# Minibinder variants against a Bacteroidota lipocalin-like domain-containing protein

Target sequence: MNRSLFLFYFLSISCCLVAQSPLGKWKVVSEINEWQGEKFDSHKALISQKPCAANINYVIHSDGTYRLDGSKSGCDEKYIKIQEKLYSESVWTVSGDLITIGHKKAPSVGQKYKFSINGNRMVWKGTEGQGTITYQKI

Starting binder: MELEELLEELGEKIMKKAIKDPVAVQELVEDEEDDEGEAVIIAFQLSQNMPYLKKAVEYYKEKGDEEALENIEKAAKKALKKIE

Predicted complex (target, then binder):
């Protein structure tokens, strides 16, 4: 009995850990926000003004960092320098189906999202009044 | 003006601006004179989510970190001046 339960327990843990990894390189497809009862796609608004921003990558590293990589976007250097600076201190953690994005100097005040992964799509649903971000894996 | 009132005014203006001109909101953090750690956190949070910024203010008040609170106020005043 104990040997059978032990083996089943290890297999269950292994499966759960693999299935929930947000690791990788992503592009934003949409960011649906709501203000005063109206929904709008702030990513669509951004790329309508700055089309190169569609090619900005967001990298979730196994070392716990969350970074913006604009080096191959085609956006101007000054703009990309600012965008990369905004994420230069960003970290991520996962607890169950929650991903928290925060600053390394104050990690407990991170933005919390309920995330899900289906194929090459990852969705972050804000839990604190934020919007919903949809990513496509690169 | 109290910090909380300053942040509420800024948050309202940021949301209004972000609907029509998200690039202008992203550029609020172009000034790199100050401590990048605190100023960048504040500008990023102001451009993304006001409820999250309130959590950061409460955190630093609880810790008694007056320098962080002063950095938040400084960044918010700069952003408010820029966004007009």
């Amino acid at each position: 009995m104990n040997r059978s339960l032990f083996l089943f327990y290890f297999l269950s843990i292994s499966c759960c850990l693999v299935a929930q990894s947000p690791l990788g390189k992503w592009k934003v497809v949409s960011e649906i926000n709501e203000w005063q009862g109206e929904k709008f796609d702030s990513h669509k608004a951004l790329i309508s003004q700055k089309p190169c921003a569609a090619n900005i990558n967001y990298v979730i590293h196994s070392d716990g960092t969350y970074r913006l990589d604009g080096s191959k976007s085609g956006c101007d250097e000054k703009y990309i320098k600012i965008q990369e600076k905004l994420y230069s201190e960003s970290v991520w953690t996962v607890s169950g189906d929650l991903i928290t994005i925060g600053h390394k100097k104050a990690p407990s005040v991170g933005q919390k999202y309920k995330f899900s992964i289906n194929g090459n799509r990852m969705v972050w649903k804000g839990t604190e009044g934020q919007g919903t971000i949809t990513y496509q894996k690169i | 003006m109290e910090l909380e009132e300053l942040l509420e005014e800024l948050g309202e203006k940021i949301m209004k601006k972000a609907i029509k001109d998200p690039v202008a909101v992203q550029e609020l953090v172009e000034d790199e004179e100050d401590d990048e750690g605190e100023a960048v956190i504040i500008a990023f949070q102001l451009s993304q989510n006001m409820p999250y910024l309130k959590k950061a203010v409460e955190y630093y008040k609880e810790k008694g970190d007056e320098e962080a609170l002063e950095n938040i106020e400084k960044a918010a005043k700069k952003a408010l001046k820029k966004i007009e």

Every structure and binding outcome here comes from a computed prediction of the interface, not from a measurement.

## Helices 3 and 4, near target Gln111 and Glu128

The first design makes the replacement A43E in binder helix 3, where alanine has no consistent contact with the target. The predicted effect is an improvement over the start. Glu43 hydrogen-bonds to target Gln111, and binder Ala39, Pro51 and Ala56 gain contacts with target Lys105, Gly129 and Val109, respectively. The longer, polar side chain probably spans a gap that alanine cannot. A43E is carried forward.

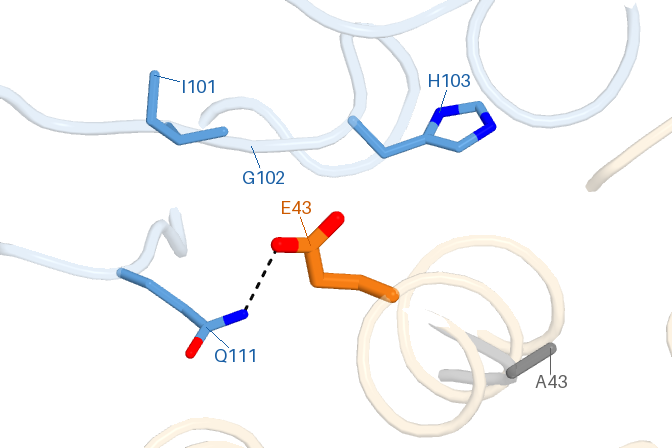
A43E near target Gly102, His103 and Gln111, with the old binder laid onto the new pose, the old side chain gray, the new one orange and target residues blue. In every panel, a dashed line is a polar contact in that particular model; only those that persist from model to model count as bonds in the text.

K55R changes a helix 4 lysine that forms a salt bridge with target Glu128. This sequence is predicted to bind about as tightly as the best design so far. Arginine keeps the bridge and hydrogen-bonds to the backbone of target Val109 and Gly110, but its charge lies near target Lys112, which may cancel the benefit. The binder keeps Lys55.

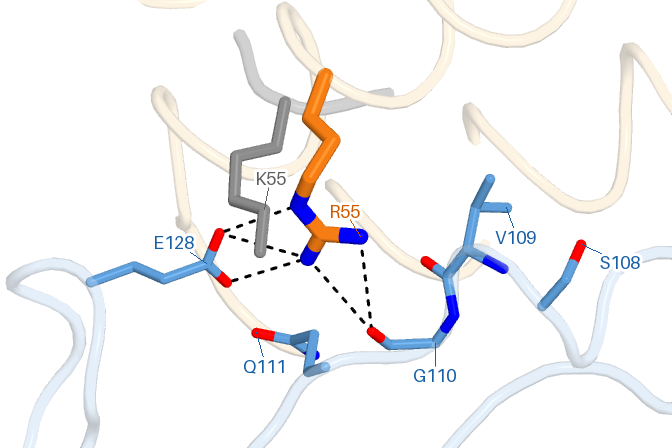
K55R beside target Val109, Gly110 and Glu128.

## Helix 2 and the target's helices

V23F replaces a helix 2 valine that rests against target Gln49, Lys50 and Tyr79 and makes a backbone hydrogen bond to Gln49. Following V23F, the binder is expected to bind far less tightly. Phenylalanine still touches Lys50 and Tyr79 but loses Gln49. Binder Asp31 also loses its salt bridge to target Lys85, and binder Tyr60 leaves target Val109. The ring is probably too bulky to let the helix sit closely.

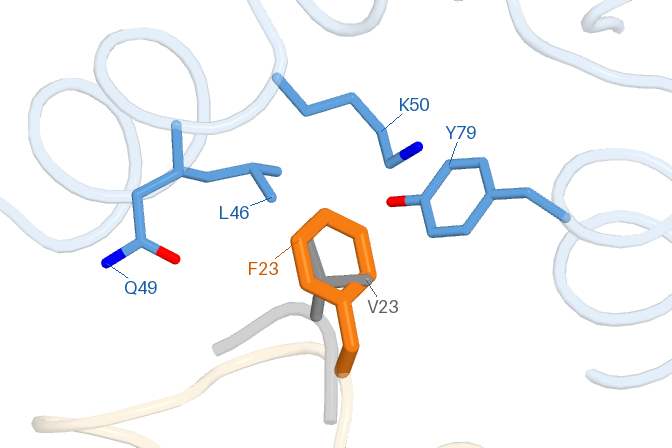
V23F among target Leu46, Gln49, Lys50 and Tyr79.

V23I adds a single carbon to the same valine, between target Gln49, Lys50 and Tyr79. The prediction is an impairment. Isoleucine touches only Gln49, without the backbone hydrogen bond, and the binder's Asp31 salt bridge again disappears. Even a modest enlargement seems to crowd this site, so Val23 stays.

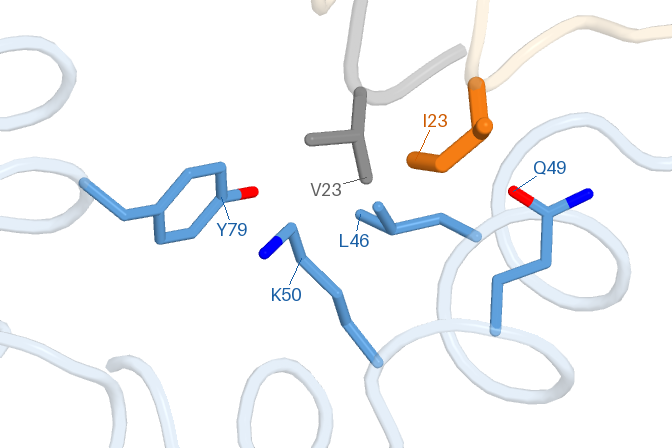
V23I with target Gln49, Lys50 and Tyr79.

The next design combines P22A, V23F and K55Q. Binder Pro22 lies against target Ala45 and Leu46, Val23 meets target Gln49, Lys50 and Tyr79, and Lys55 pairs with target Glu128. The sequence is predicted to bind far more loosely, and its placement is too uncertain to read contacts from. V23F is very damaging alone, so the cost of the other replacements, if any, is unknown.

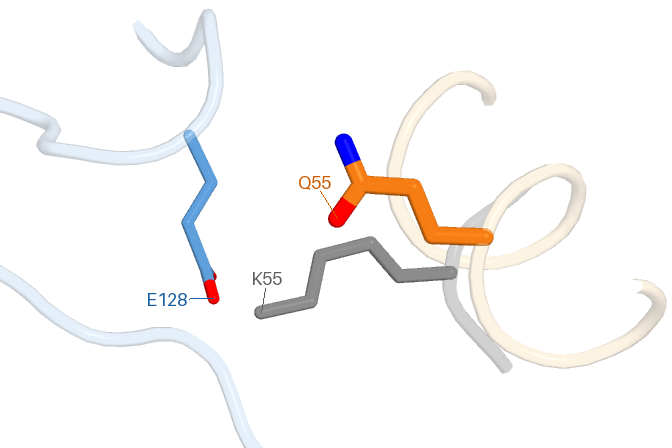
K55Q near target Glu128, with the variant laid onto the earlier design's pose.

Q26E puts a charge on a helix 2 position whose glutamine hydrogen-bonds to target Tyr79. With it, the binder is expected to hold less tightly. Glutamate keeps that bond and adds contacts with target Leu46 and Gln83, so the local contacts do not explain the decline. Partly burying a charge may be costly. Binder Glu33 also comes near the similarly charged target Glu89, though it gains a backbone hydrogen bond to target Lys105.

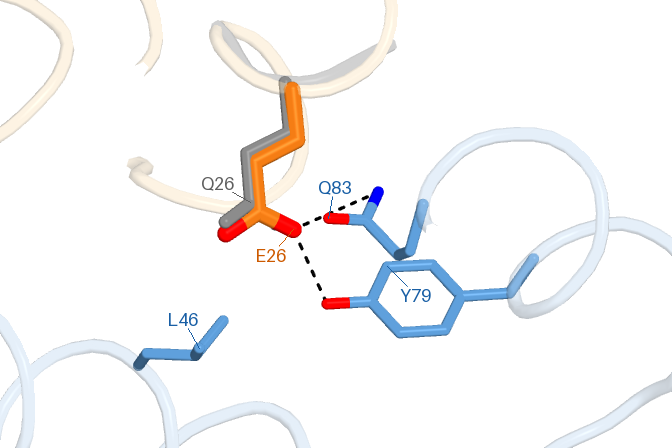
Q26E beside target Leu46, Tyr79 and Gln83.

M15L, Q26F and Y60A come together. Binder Met15 in helix 1 touches target Trp35 and Phe40, Gln26 bonds to target Tyr79, and Tyr60 in helix 4 touches target Val109. The computed effect is a large impairment, with no reliable bound arrangement. Phenylalanine cannot make glutamine's hydrogen bond and alanine lacks tyrosine's reach, but no single replacement can be blamed. The best design so far still carries only A43E.

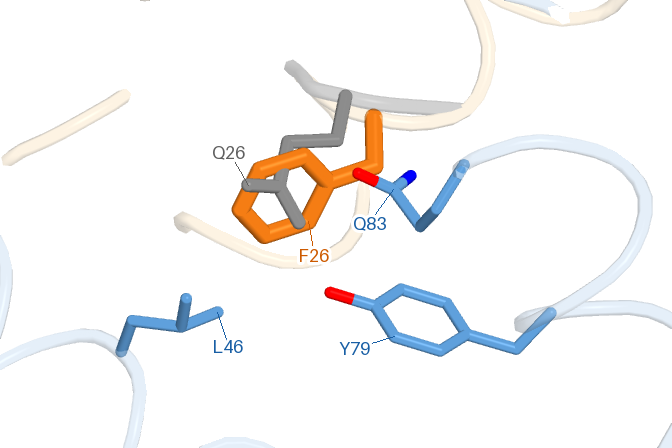
Q26F near target Leu46, Tyr79 and Gln83, with the variant laid onto the earlier design's pose.

## Helices 1 and 3, near target Trp35, Ala106 and Leu86

E12K reverses the charge of a helix 1 residue that only grazes target Trp35. The sequence is predicted to bind with about the same tightness. Lysine makes equally faint contact, which suggests that charge matters little at this edge. The best design so far is unchanged.

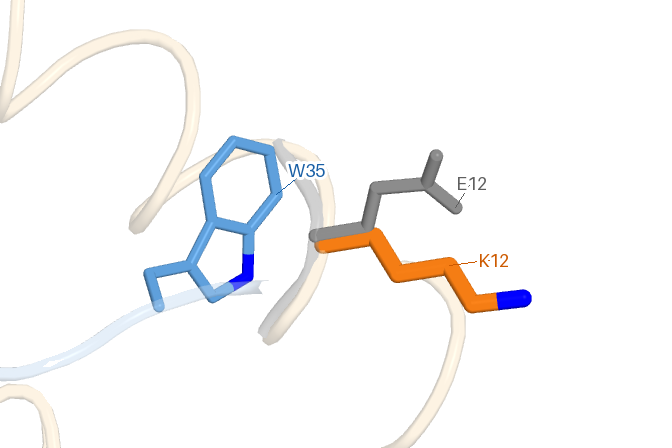
E12K next to target Trp35.

E36Y replaces a helix 3 glutamate that leans on target Ala106. Following this replacement, the binder is expected to bind less tightly. Tyrosine meets target Lys105 instead, while binder Ala39 loses that residue, binder Pro51 leaves target Gly129, and the binder's Asp31 salt bridge breaks. The ring may displace its neighbours, so Glu36 stays.

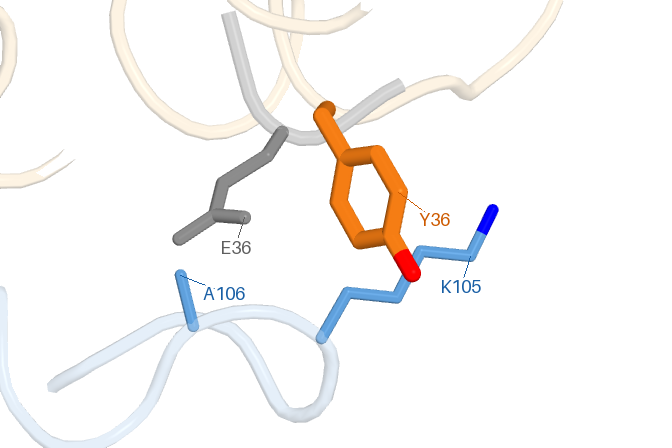
E36Y beside target Lys105 and Ala106.

Another design joins E12K, I19V and L46R. Binder Glu12 grazes target Trp35, Ile19 in helix 1 contacts target Trp35 and Phe40, and Leu46 in helix 3 contacts target Leu86. The prediction is an improvement, and all three replacements are carried forward. Lys12 has no stable contact and Val19 only brushes target Gln49, whereas Arg46 lies along target Leu86 and Tyr87. Binder Ile42 and Glu43 gain target His103 and Gly102, respectively, and binder Asn49 hydrogen-bonds to target Tyr113, although the Asp31 salt bridge is lost. Arginine's reach could help, but this design alone cannot assign credit.

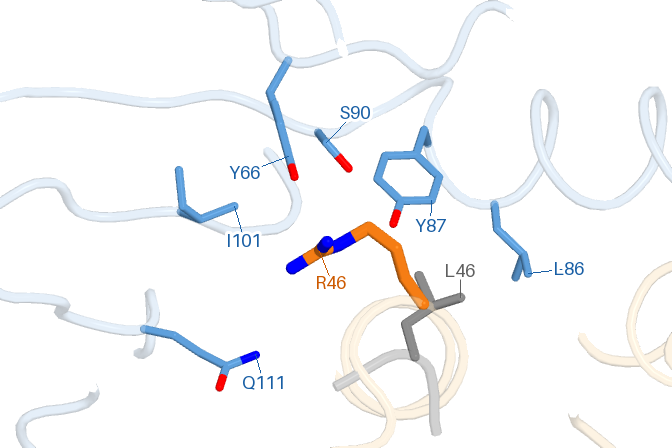
L46R among target Leu86, Tyr87 and Ser90.

## Helices 3 and 4, from target Leu86 to Gln130

A18M, A56L and Y59F are made together. Binder Ala18 in helix 1 has no regular partner; in helix 4, Ala56 and Tyr59 touch target Val109, and Tyr59 also hydrogen-bonds to target Ser108. The sequence is predicted to bind more loosely than the best design so far. Met18 reaches target Phe40 and Ser42, Leu56 keeps Val109, and Phe59 trades Ser108 for target Ala106. The binder shifts, and helix 3 loses contacts with target His103, Lys105 and Ala106. Added bulk or the missing hydroxyl could be responsible.

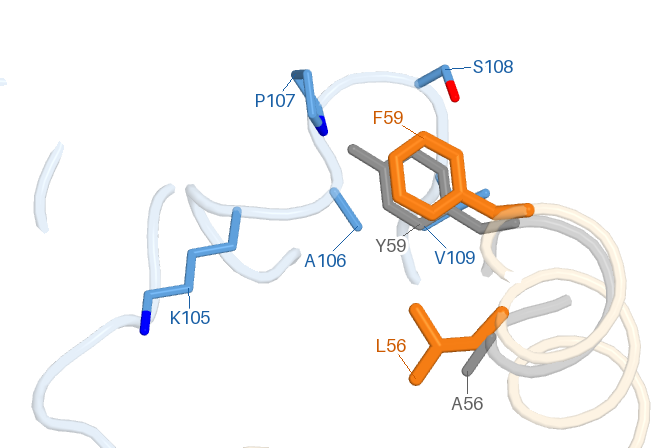
Y59F and A56L near target Ala106, Ser108 and Val109, with the old binder laid onto the new pose.

R46L restores leucine where the binder's arginine lies along target Leu86 and Tyr87. With this replacement, the binder is expected to bind less tightly. Leucine touches both residues, but binder Ile42, Asn49 and Tyr60 lose their respective links to target His103, Tyr113 and Val109. Because Lys12 and Val19 remain, this comparison isolates a benefit from Arg46, perhaps from having a long chain with a polar tip. Arginine stays.

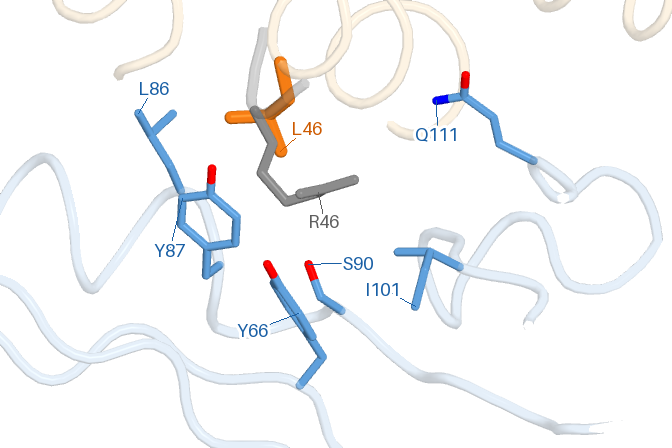
R46L with target Leu86, Tyr87 and Ser90.

E30Q, N49Y and Y59N alter two binder loops and helix 4. Glu30 skims target Lys85, Asn49 hydrogen-bonds to target Gln111 and Tyr113 and touches Gln130, and Tyr59 engages target Ser108 and Val109. The modelled effect is a large impairment, and no dependable complex emerges. Tyrosine may not fit asparagine's polar niche, and shortening residue 59 may remove useful packing, but these effects cannot be separated.

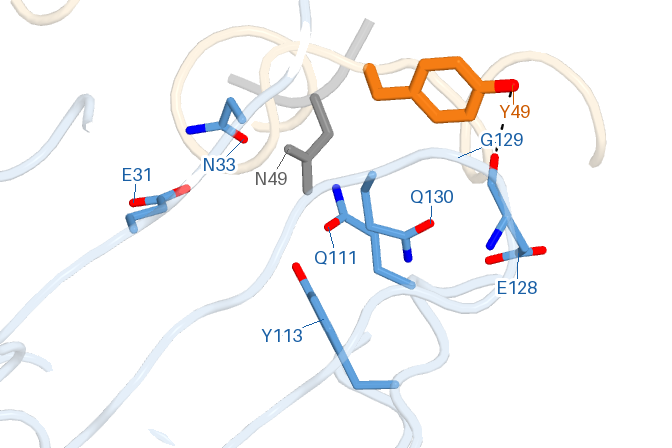
N49Y near target Gln111, Tyr113 and Gln130.

The next design carries A39I, I42L and Y52E. In binder helix 3, Ala39 touches target His103 and Lys105, and Ile42 touches His103; in helix 4, Tyr52 covers target Val109 and Gln111. This sequence is predicted to bind far more loosely. The binder moves, Ile39 keeps only His103, Leu42 just brushes target Leu86, and Glu52 leaves Val109 and sits near target Glu128. Hydrogen bonds from binder Glu43 and Asn49 vanish. Charge repulsion and altered packing may both contribute.

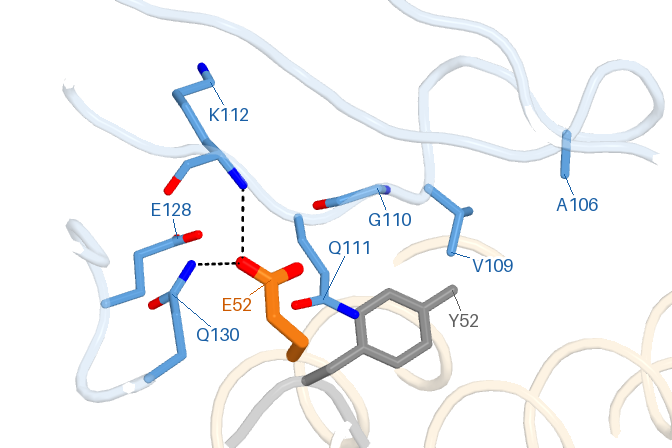
Y52E beside target Val109, Gln111 and Glu128.

E43N shortens and neutralizes the binder glutamate that touches target Gly102 and hydrogen-bonds to target Gln111. Following E43N, the binder is expected to bind less tightly. Asparagine bonds to the backbone of target Val109 instead, and binder Asn49 loses its bond to target Tyr113. Since alanine also ranks below glutamate, this position probably benefits from glutamate's length, its charge or both. Glu43 stays.

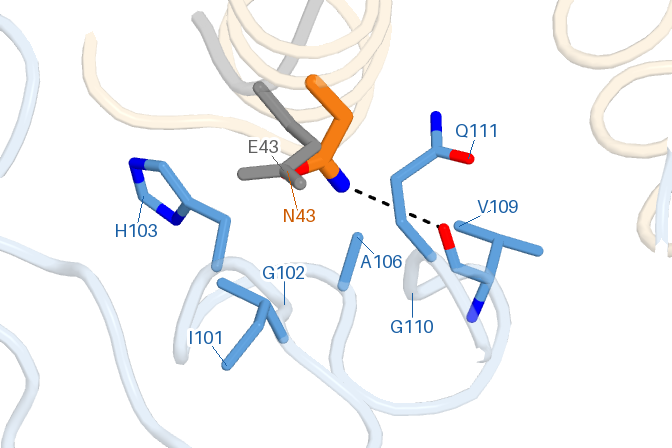
E43N among target Gly102, Val109 and Gln111.

R46K keeps the positive charge where the binder's arginine contacts target Leu86 and Tyr87. The predicted effect is a large improvement. Lysine retains both contacts and adds hydrogen bonds to target Ser90 and the backbone of Leu86. Binder Asp21 and Val23 also bond to target Gln49, although some helix 3 contacts go, including the Glu43 side-chain bond to target Gln111. Lysine's compact amino group probably fits a polar site that suits arginine's broad tip less well and that leucine cannot bond to. R46K is carried forward.

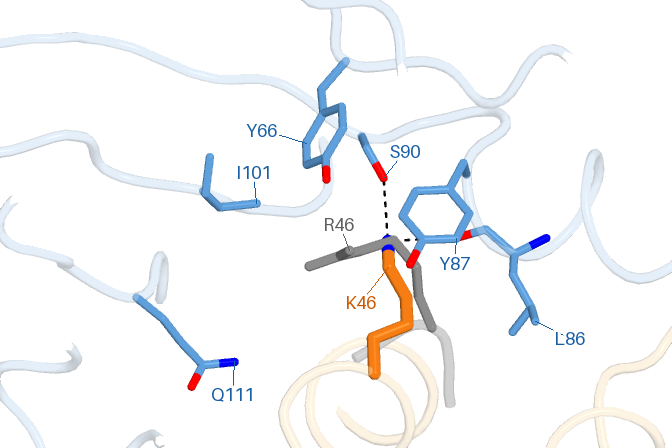
R46K among target Leu86, Tyr87 and Ser90.

## Binder Tyr52 and the other helices

A39E, S47A and Y52G come together. Binder Ala39 touches target His103 and Lys105, Ser47 in helix 3 hydrogen-bonds to target Gln111, and Tyr52 lies over target Val109 and Gln111 while bonding to the Val109 backbone. The sequence is predicted to bind far more loosely than the best design so far. All three new residues make only glancing contact, and binder Gln26 and Val29 leave target Leu86. New polar links to target Lys85 apparently cannot offset the lost packing and hydrogen bonds, though each replacement's share is unknown.

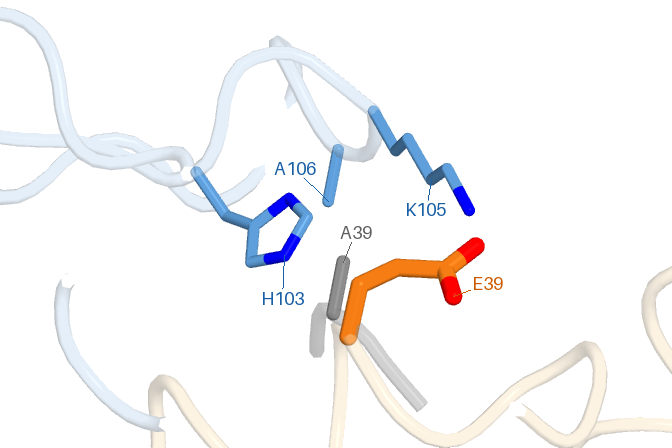
A39E beside target His103, Lys105 and Ala106.

M15V, Q26Y and Y52F span three binder helices. Met15 contacts target Trp35 and Phe40, Gln26 bonds to target Tyr79 and Gln83 and touches Leu86, and Tyr52 engages target Val109 and Gln111. With these replacements, the binder is expected to bind far less tightly. Val15 loses Phe40, while Tyr26 and Phe52 keep their packing but lose the hydrogen bonds. Binder Asp21 and Val23 also release target Gln49. The missing polar contacts are a plausible cause, but no replacement is isolated, and none is kept.

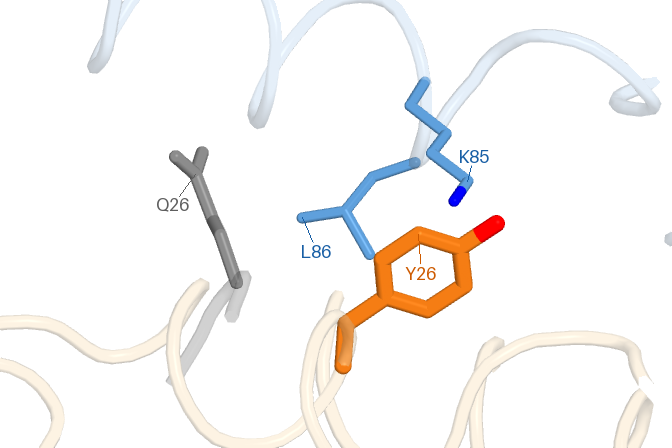
Q26Y near target Lys85 and Leu86, with the old binder laid onto the new pose.

## The whole interface

The best design overall carries E12K, I19V, A43E and L46K relative to the start. It is predicted to bind far more tightly, with a confidently modelled interface.

Final binder: MELEELLEELGKKIMKKAVKDPVAVQELVEDEEDDEGEAVIIEFQKSQNMPYLKKAVEYYKEKGDEEALENIEKAAKKALKKIE

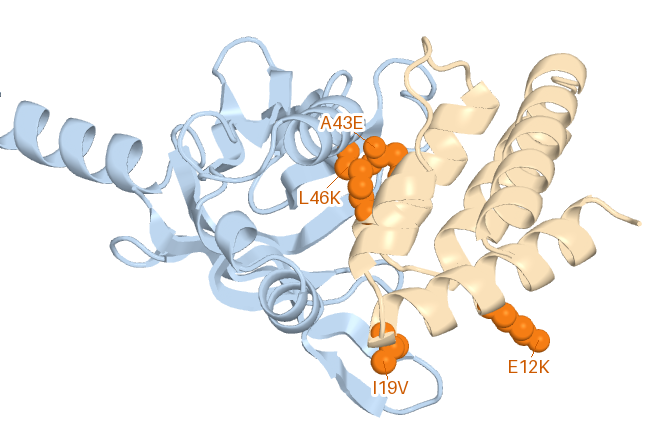
The final complex, with the target pale blue, the binder pale orange and side chains that differ from the start as orange spheres.

The predictions most clearly favor long, charged side chains at two positions in binder helix 3. Lysine at 46, which lies along target Leu86 and Tyr87 and bonds to Ser90, ranks above arginine, and arginine above leucine. Glutamate at 43, beside target Gly102, His103 and Gln111, ranks above alanine and asparagine. In helix 2, they favor a small valine at 23 against target Gln49 and a neutral glutamine at 26 bonding to target Tyr79 and Gln83.

Weaker evidence, from combined replacements, favors keeping binder Met15 against target Trp35 and Phe40, a small Ala39, polar Ser47 and Asn49, and tyrosines at 52 and 59, which both pack and hydrogen-bond along target Ser108 and Val109. Binder position 12 tolerates either charge, and 55 accepts lysine or arginine. The predictions disfavor extra bulk at 23, an acid at 26, tyrosine at 36, and combinations that strip away hydrogen-bonding groups, even where packing survives.